# Gripping the loops of a DUF6970 domain

How does an antibody hold a surface with so few side chains to grasp? Our site, on a DUF6970 domain-containing protein from Spirosoma, consists mostly of loops, where glycines lie among aspartates and a phenylalanine. A binder has to accommodate bare backbone, negative charge and an oily ring, all close together.

The target sequence: MSCQRDNLPSCVENQIKQIQAQGVWSPPAKIYQYRYQGRTVYFIPQRCCDIPSQLLDENCNQICSPDGGFTGAGDGRCSDFFKTRTDEKLIWEDTRR

The starting antibody Fv: VH: QVQLVESGGGVVQPGRSLRLSCAASGFTVSSVHMHWVRQAPGKGLEWVAVIKPGHGNKYYADSVKGRFTISRDNSKNTLYLQMNSLRAEDTAVYYCARDRDTGPRAPMSFDIWGQGTMVTVSS VL: DIQMTQSPSTLSASVGDRVTITCRASQSVADWLAWYQQKPGKAPKLLIYKADSLQSGVPLRFSGSGSGTEFTLTISSLQPDDFATYYCQQSFLTITFGQGTKVEIK

Predicted starting complex, target first:
């Protein structure tokens, strides 16, 4: 019964497993899919305690941190992400607690 | 009245330690971002460190990382800067500063400053 | 690190002059820019936050503008109290100040 998982890169499935092996994040973790700069990307929102967001390519190489971190502005390497991203899909969320 | 008063500056030899204090009144130091900013004689402003409200995460300028520690004592409403392994280039007036009360996505800017305390590091 | 460069470094002006100070960032800082005034022997005073917002208690002759990499502080009619050094400061990536602009009486 893994038909929907056939559409996810294996590296993204491994990200989900790694997050599930941790305690529940605050807020609980999510992974979104977007189109950005002509490619499919995966976005993991920021979490508590200044841990920045992650924007990943299809091989799960980190492109940038769009927000979060020390100042809340991420790493400054993709400042246009929130304005130019399209095709938002929630592909996974942590439903624990 | 909102006020910040620094103390603990002085003349010390290189390699020694010094602890600065910043007494706050009129607001709670643990509820806002609190910063240290320094100014070498005749020079511009240099941000040094921040301690965040709540979780208390701390961030430092590269020039002081590993040598300085920012902290606070909420019961005394006081901010501290522990300065270890002091160098001549640490000679400056040290200000404590309150971040403007802003949310997690707001720019940091300093709306209240103390008068500063002078630290001189020389042989 | 984001470098903040102010121009001019020193400016001579007379009471009543319109004064403009420029701050340039080495990369975009969005609108995460503040302006401060400092007089000799005194702590800095916040004038402008978020590029163009006037801090409470600051005279209306002060204004800020810009976004991204280029910002200006304007004093519409210079007063005797305005002879000071002015600093810009970004907080987009870490926190850095410009080197300062000294406004002197001509």
């Amino acid at each position: 019964m893994s038909c929907q998982r056939d559409n996810l890169p294996s590296c993204v499935e491994n990200q989900i497993k790694q997050i599930q092996a941790q305690g529940v994040w605050s807020p609980p973790a999510k992974i979104y899919q977007y189109r950005y700069q002509g490619r499919t990307v995966y976005f993991i929102p920021q979490r508590c305690c200044d841990i920045p967001s992650q924007l990943l390519d299809e091989n799960c190489n980190q492109i940038c941190s769009p927000d979060g971190g020390f100042t809340g502005a991420g790493d400054g390497r993709c400042s246009d992400f929130f304005k130019t991203r399209t095709d938002e899909k929630l592909i996974w969320e942590d439903t624990r607690r | 009245q909102v006020q910040l008063v620094e103390s603990g500056g002085g003349v010390v030899q290189p390699g020694r330690s010094l602890r600065l204090s910043c007494a706050a009144s009129g607001f709670t130091v643990s509820s806002v971002h609190m910063h240290w900013v320094r100014q070498a004689p005749g020079k511009g402003l240099e941000w040094v460190a921040v301690i965040k409200p709540g979780h208390g995460n701390k961030y430092y300028a590269d020039s002081v990382k590993g040598r300085f520690t920012i902290s606070r004592d909420n019961s005394k409403n006081t901010l501290y800067l522990q300065m270890n392994s002091l160098r001549a280039e640490d000679t400056a007036v040290y200000y404590c500063a309150r971040d403007r009360d802003t949310g997690p996505r707001a720019p940091m800017s300093f709306d209240i400053w103390g008068q500063g305390t002078m630290v001189t590091v020389s042989s | 690190d984001i470098q903040m460069t102010q121009s001019p470094s020193t400016l001579s002006a007379s009471v009543g002059d319109r004064v403009t100070i420029t701050c340039r960032a080495s990369q975009s800082v969005a609108d995460w820019l503040a302006w401060y005034q400092q007089k000799p022997g005194k702590a800095p005073k916040l004038l402008i936050y978020k590029a163009d917002s006037l801090q409470s208690g600051v005279p209306l002759r002060f204004s800020g503008s810009g976004s991204g990499t280029e910002f200006t502080l304007t004093i519409s009619s210079l007063q005797p109290d305005d002879f000071a050094t002015y600093y810009c400061q970004q907080s987009f990536l870490t926190i850095t100040f410009g080197q300062g602009t000294k406004v002197e009486i001509k």

Nothing here is measured at the bench: the structures and all effects on binding are a model's predictions. Binder residues carry HC or LC, for heavy or light chain, and are numbered sequentially along each; residues without a prefix belong to the target. Each variant is compared with the baseline, the best design so far.

## The light chain beside T71 and A73

We begin with LC S91→D / LC F92→H. The serine only grazes target T71, while the phenylalanine rests against A73 and hydrogen-bonds to T71 through its own backbone. This variant comes out far behind in the prediction, with no reliable placement on the target. A new carboxylate may be unwelcome near an acidic loop, though the pair does not separate its two effects.

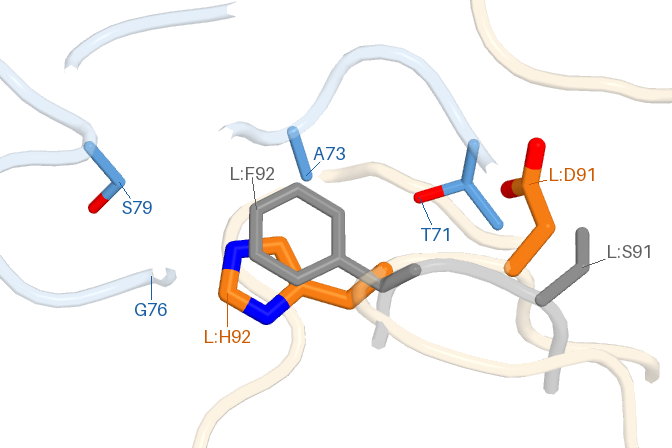
LC S91→D / LC F92→H beside T71, A73, G76 and S79, with old side chains gray, new ones orange and target residues blue. The close-ups each come from a single predicted structure, whose polar contacts are dashed; the description keeps to bonds found in a majority of the models.

Next is HC N57→V / LC W32→N / LC L93→Y. The asparagine hydrogen-bonds to the backbone of C49, the tryptophan covers T71, G72 and A73, and the leucine meets D75 and G76. The result is expected to be a much weaker binder, and its contacts are uncertain. Valine's side chain cannot make that hydrogen bond, and asparagine offers less surface than tryptophan; either loss could matter.

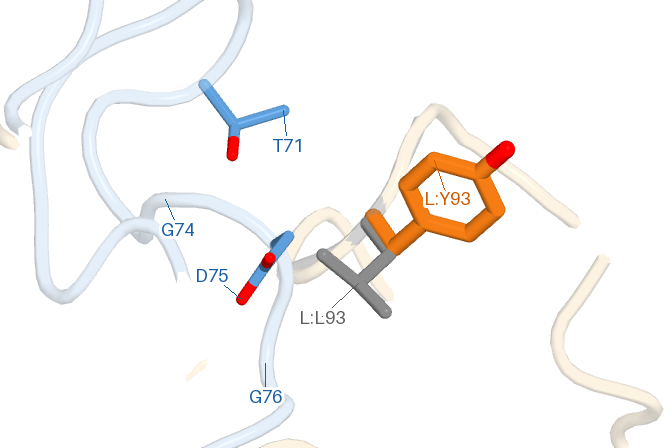
LC L93→Y, overlaid on the baseline pose, near target T71, G74, D75 and G76.

## Around C49, D50 and F70

Consider HC H55→Y / HC D99→N / HC M108→L. The histidine lies against C49, the aspartate has no steady target partner, and the methionine touches F70. Predicted binding is essentially unchanged, so the baseline stays. The tyrosine reaches both C48 and C49, and the new leucine meets T71 instead of F70. HC K52 gains a hydrogen bond to the G69 backbone, while LC L93 loses D75. These gains and losses may cancel.

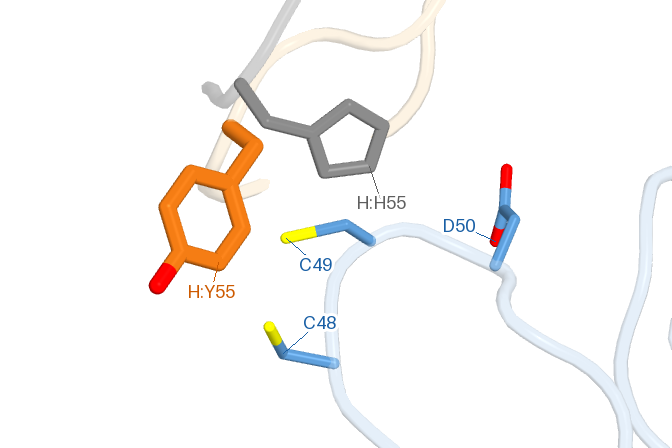
HC H55→Y beside target C48, C49 and D50.

In HC Y59→W / HC R105→T / LC L93→N, we replace a tyrosine that hydrogen-bonds to D50 and lies against D50 and F70, an arginine salt-bridged to D67, and the leucine beside D75 and G76. The combination is computed to be highly unfavorable. No convincing complex emerges, perhaps because two target aspartates lose their partners at once.

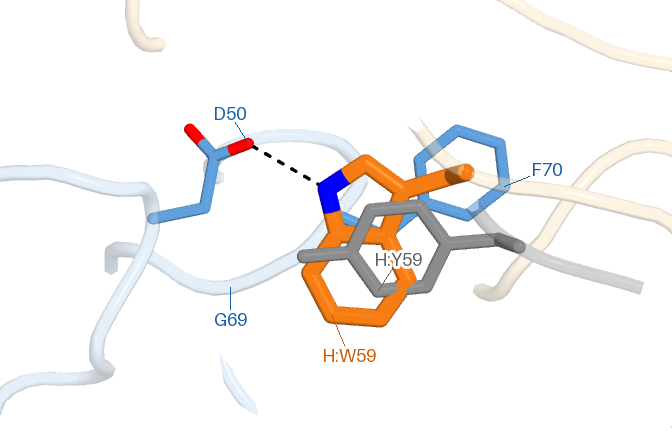
HC Y59→W with target D50, G69 and F70.

What about HC K52→N / HC M108→I? Both original residues touch F70, and the lysine also forms a salt bridge with D50 and a hydrogen bond to the F70 backbone. This pair is predicted to weaken binding sharply, leaving the arrangement unresolved. Asparagine, short and neutral, probably cannot do both of the lysine's polar jobs.

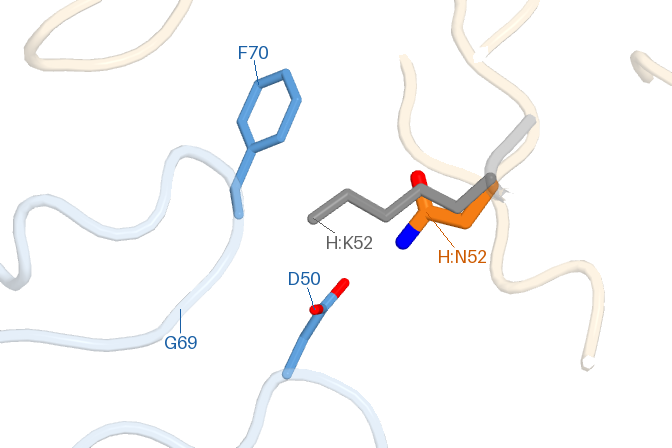
HC K52→N, superimposed on the baseline pose, with target D50, G69 and F70.

## Along the loop from F70 to G76

LC F92→Y / LC L93→V adds a hydroxyl to the ring against A73 and shortens the side chain against D75 and G76. The variant is far less likely to bind, by the model, and has no trustworthy geometry. The hydroxyl may lack room, or valine may fall short of the loop.

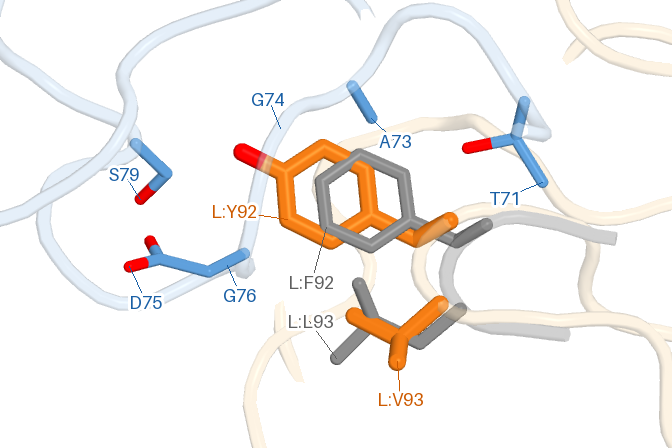
LC F92→Y / LC L93→V near target T71, A73, G74, D75, G76 and S79.

HC Y59→M / HC M108→Y / LC T94→Y changes three neighbors of F70, the first also a hydrogen-bond partner of D50. In the prediction it falls far behind, without a settled binding position. Two new rings might crowd F70, and methionine has no hydroxyl to offer D50.

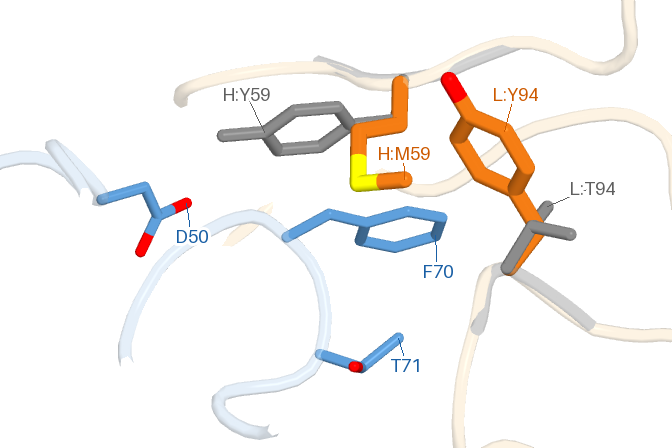
HC Y59→M / LC T94→Y, laid over the baseline pose, with target D50, F70 and T71.

Now take HC V29→F / LC F92→H. The valine makes no lasting target contact; the phenylalanine touches A73 and bonds through its backbone to T71. This variant is expected to be a stronger binder and becomes the baseline. The histidine keeps both interactions and reaches G76, and the LC S91 backbone gains a hydrogen bond to T71. HC M108 shifts from F70 to T71, HC K52 stops pressing against F70, and HC N57 loses its bond to C49.

A smaller, polar ring may suit this exposed backbone, although the heavy-chain replacement could contribute indirectly. Since histidine is tolerated here, suspicion in our first variant falls on LC S91→D.

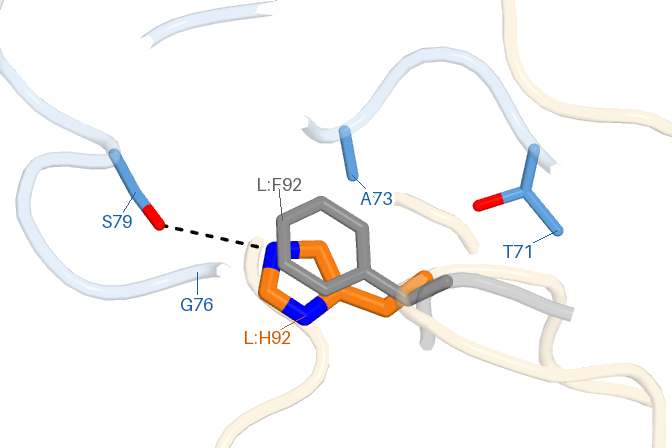
LC F92→H beside target T71, A73, G76 and S79.

From this baseline, HC Y59→W / LC H92→Y enlarges two rings, one beside D50 and F70, the other beside A73 and G76. Binding is predicted to weaken greatly, and the new contacts cannot be assigned. Each replacement has appeared in an earlier setback, suggesting that being aromatic is not enough at these positions.

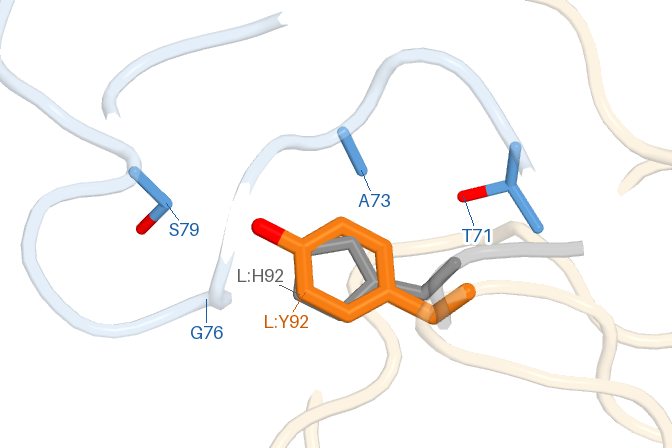
LC H92→Y with target T71, A73, G76 and S79.

With HC V50→Y / LC L93→G / LC I95→L, we alter the valine and isoleucine that touch F70, and the leucine that now touches D75. The model makes this variant much less likely to bind and finds no dependable fit. Tyrosine could intrude on the space for F70, while glycine gives up a packing surface.

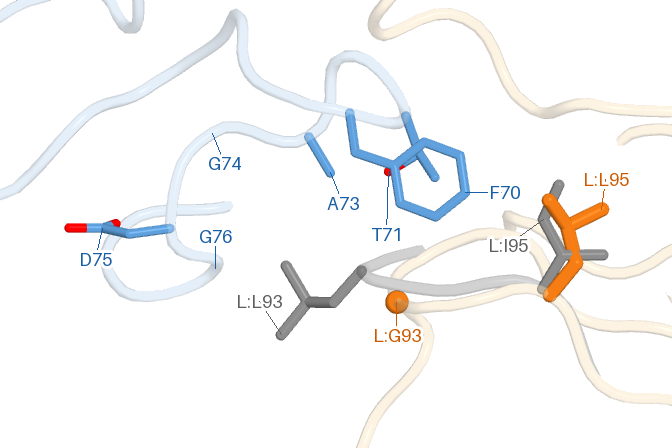
LC L93→G / LC I95→L, overlaid on the baseline pose, near target F70, T71 and A73 through G76.

HC Y59→N / LC S91→G replaces the tyrosine at D50 and F70 and the serine whose backbone bonds to T71. It is computed to be strongly unfavorable, with no clear docking arrangement. Asparagine probably lacks the tyrosine's reach, and glycine may loosen the light-chain loop.

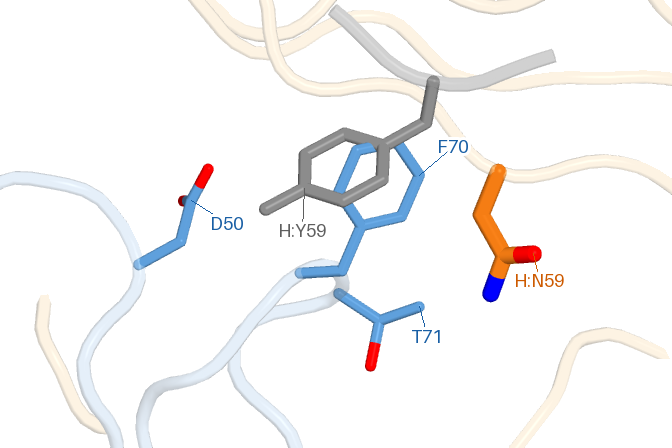
HC Y59→N beside target D50, F70 and T71.

We turn to HC D99→N / LC A30→V / LC W32→R. Only the tryptophan has steady target contacts, across T71, G72 and A73. The variant comes out ahead in the prediction, and all three replacements enter the baseline. The arginine keeps A73 and hydrogen-bonds to the T71 backbone, while the valine just brushes S79. HC K52 adds a bond to the G69 backbone, HC N57 recovers C49, and HC M108 recovers F70.

Arginine is a flexible hydrogen-bond donor that plausibly suits an acidic loop with accessible carbonyls. Removing the HC D99 charge may help too, though the earlier variant containing that replacement only draws level.

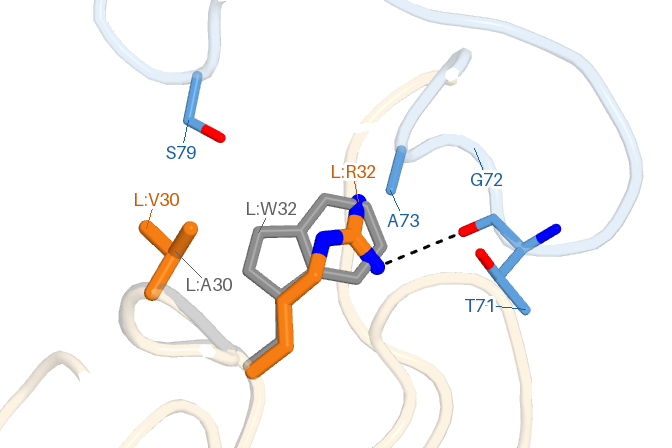
LC A30→V / LC W32→R near target T71, G72, A73 and S79.

## The aspartates D67 and D50

HC Y59→V / HC R105→M replaces the tyrosine at D50 and F70 together with the arginine, which now lies against D67 and F82 while keeping its salt bridge. We get what is expected to be a far weaker binder, with no credible bound structure. Nonpolar side chains presumably leave both aspartates poorly satisfied.

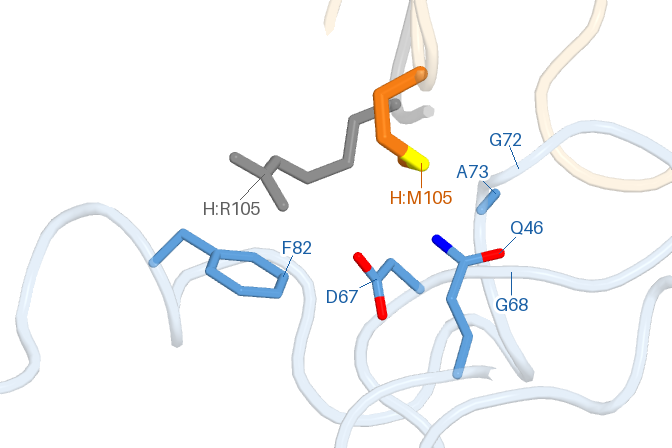
HC R105→M, superimposed on the baseline pose, among target Q46, D67, G68, G72, A73 and F82.

HC H55→W / HC R105→H changes that same arginine and the histidine against C49. This pair comes out behind in the prediction. The tryptophan spans C48 and C49, and the new histidine still touches D67 and F82, but a hydrogen bond to D67 takes the place of the salt bridge. Since histidine is mostly neutral, lost charge pairing is a likely cost, though the bulky tryptophan may share the blame.

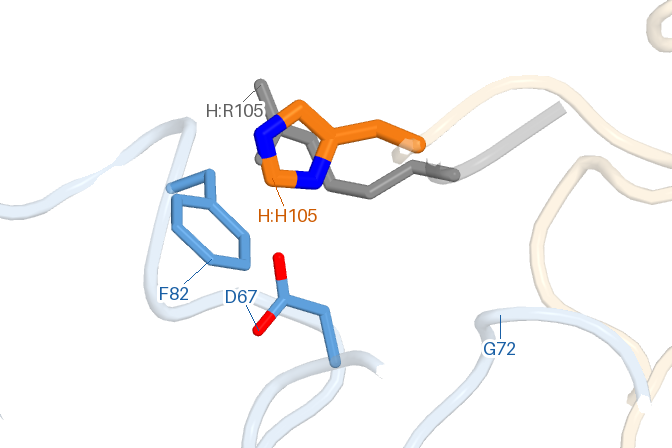
HC R105→H with target D67, G72 and F82.

HC Y59→G / LC L93→I removes the ring beside D50 and F70 and reshapes the leucine, which touches D75 and now bonds through its backbone to T71. The pair is predicted to weaken binding severely. Glycine scarcely reaches F70, and isoleucine keeps D75 without the T71 bond. HC K52 loses D50, salt bridge included, and HC H55 loses C49. New contacts, HC K52 with F70, LC H92 with G76 and LC I95 with T71, evidently do not compensate. The tyrosine may therefore help hold D50 in place for the lysine.

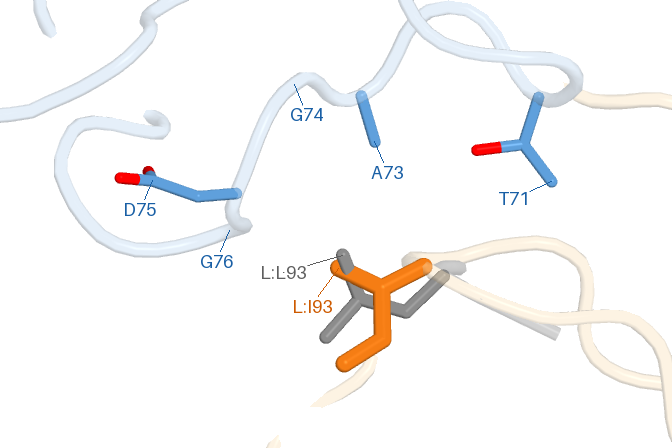
LC L93→I beside target T71, A73, G74, D75 and G76.

## The whole interface

The best design carries HC V29→F / HC D99→N / LC A30→V / LC W32→R / LC F92→H. It comes out far ahead of the start in the prediction, with moderate confidence in its modelled interface.

Its sequence: VH: QVQLVESGGGVVQPGRSLRLSCAASGFTFSSVHMHWVRQAPGKGLEWVAVIKPGHGNKYYADSVKGRFTISRDNSKNTLYLQMNSLRAEDTAVYYCARNRDTGPRAPMSFDIWGQGTMVTVSS VL: DIQMTQSPSTLSASVGDRVTITCRASQSVVDRLAWYQQKPGKAPKLLIYKADSLQSGVPLRFSGSGSGTEFTLTISSLQPDDFATYYCQQSHLTITFGQGTKVEIK

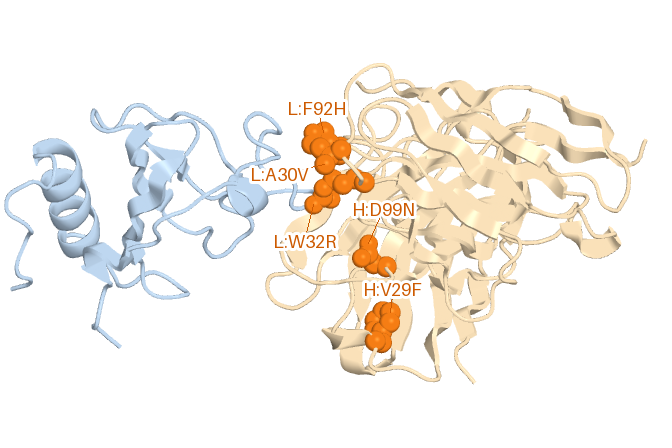
The final complex, with the target pale blue, the binder pale orange and side chains that differ from the start as orange spheres.

So what does this target want? Every variant combines replacements, so preferences at single positions remain inferences. The predictions favor a hydrophobic cradle for F70, built from HC W47, HC V50, HC Y59, HC M108 and LC I95. They also favor partners for the aspartates: the positive charge of HC K52 and the hydroxyl of HC Y59 for D50, and the charge of HC R105 for D67. HC H55 and HC N57 hold the edge at C49.

Along T71 through G76, the predictions favor a long hydrogen-bond donor, LC R32, a compact polar ring, LC H92, and the retained leucine, LC L93. They argue against combinations that replace HC Y59, remove either salt bridge, crowd F70 with extra rings, or put aspartate at LC position 91 or tyrosine at LC position 92.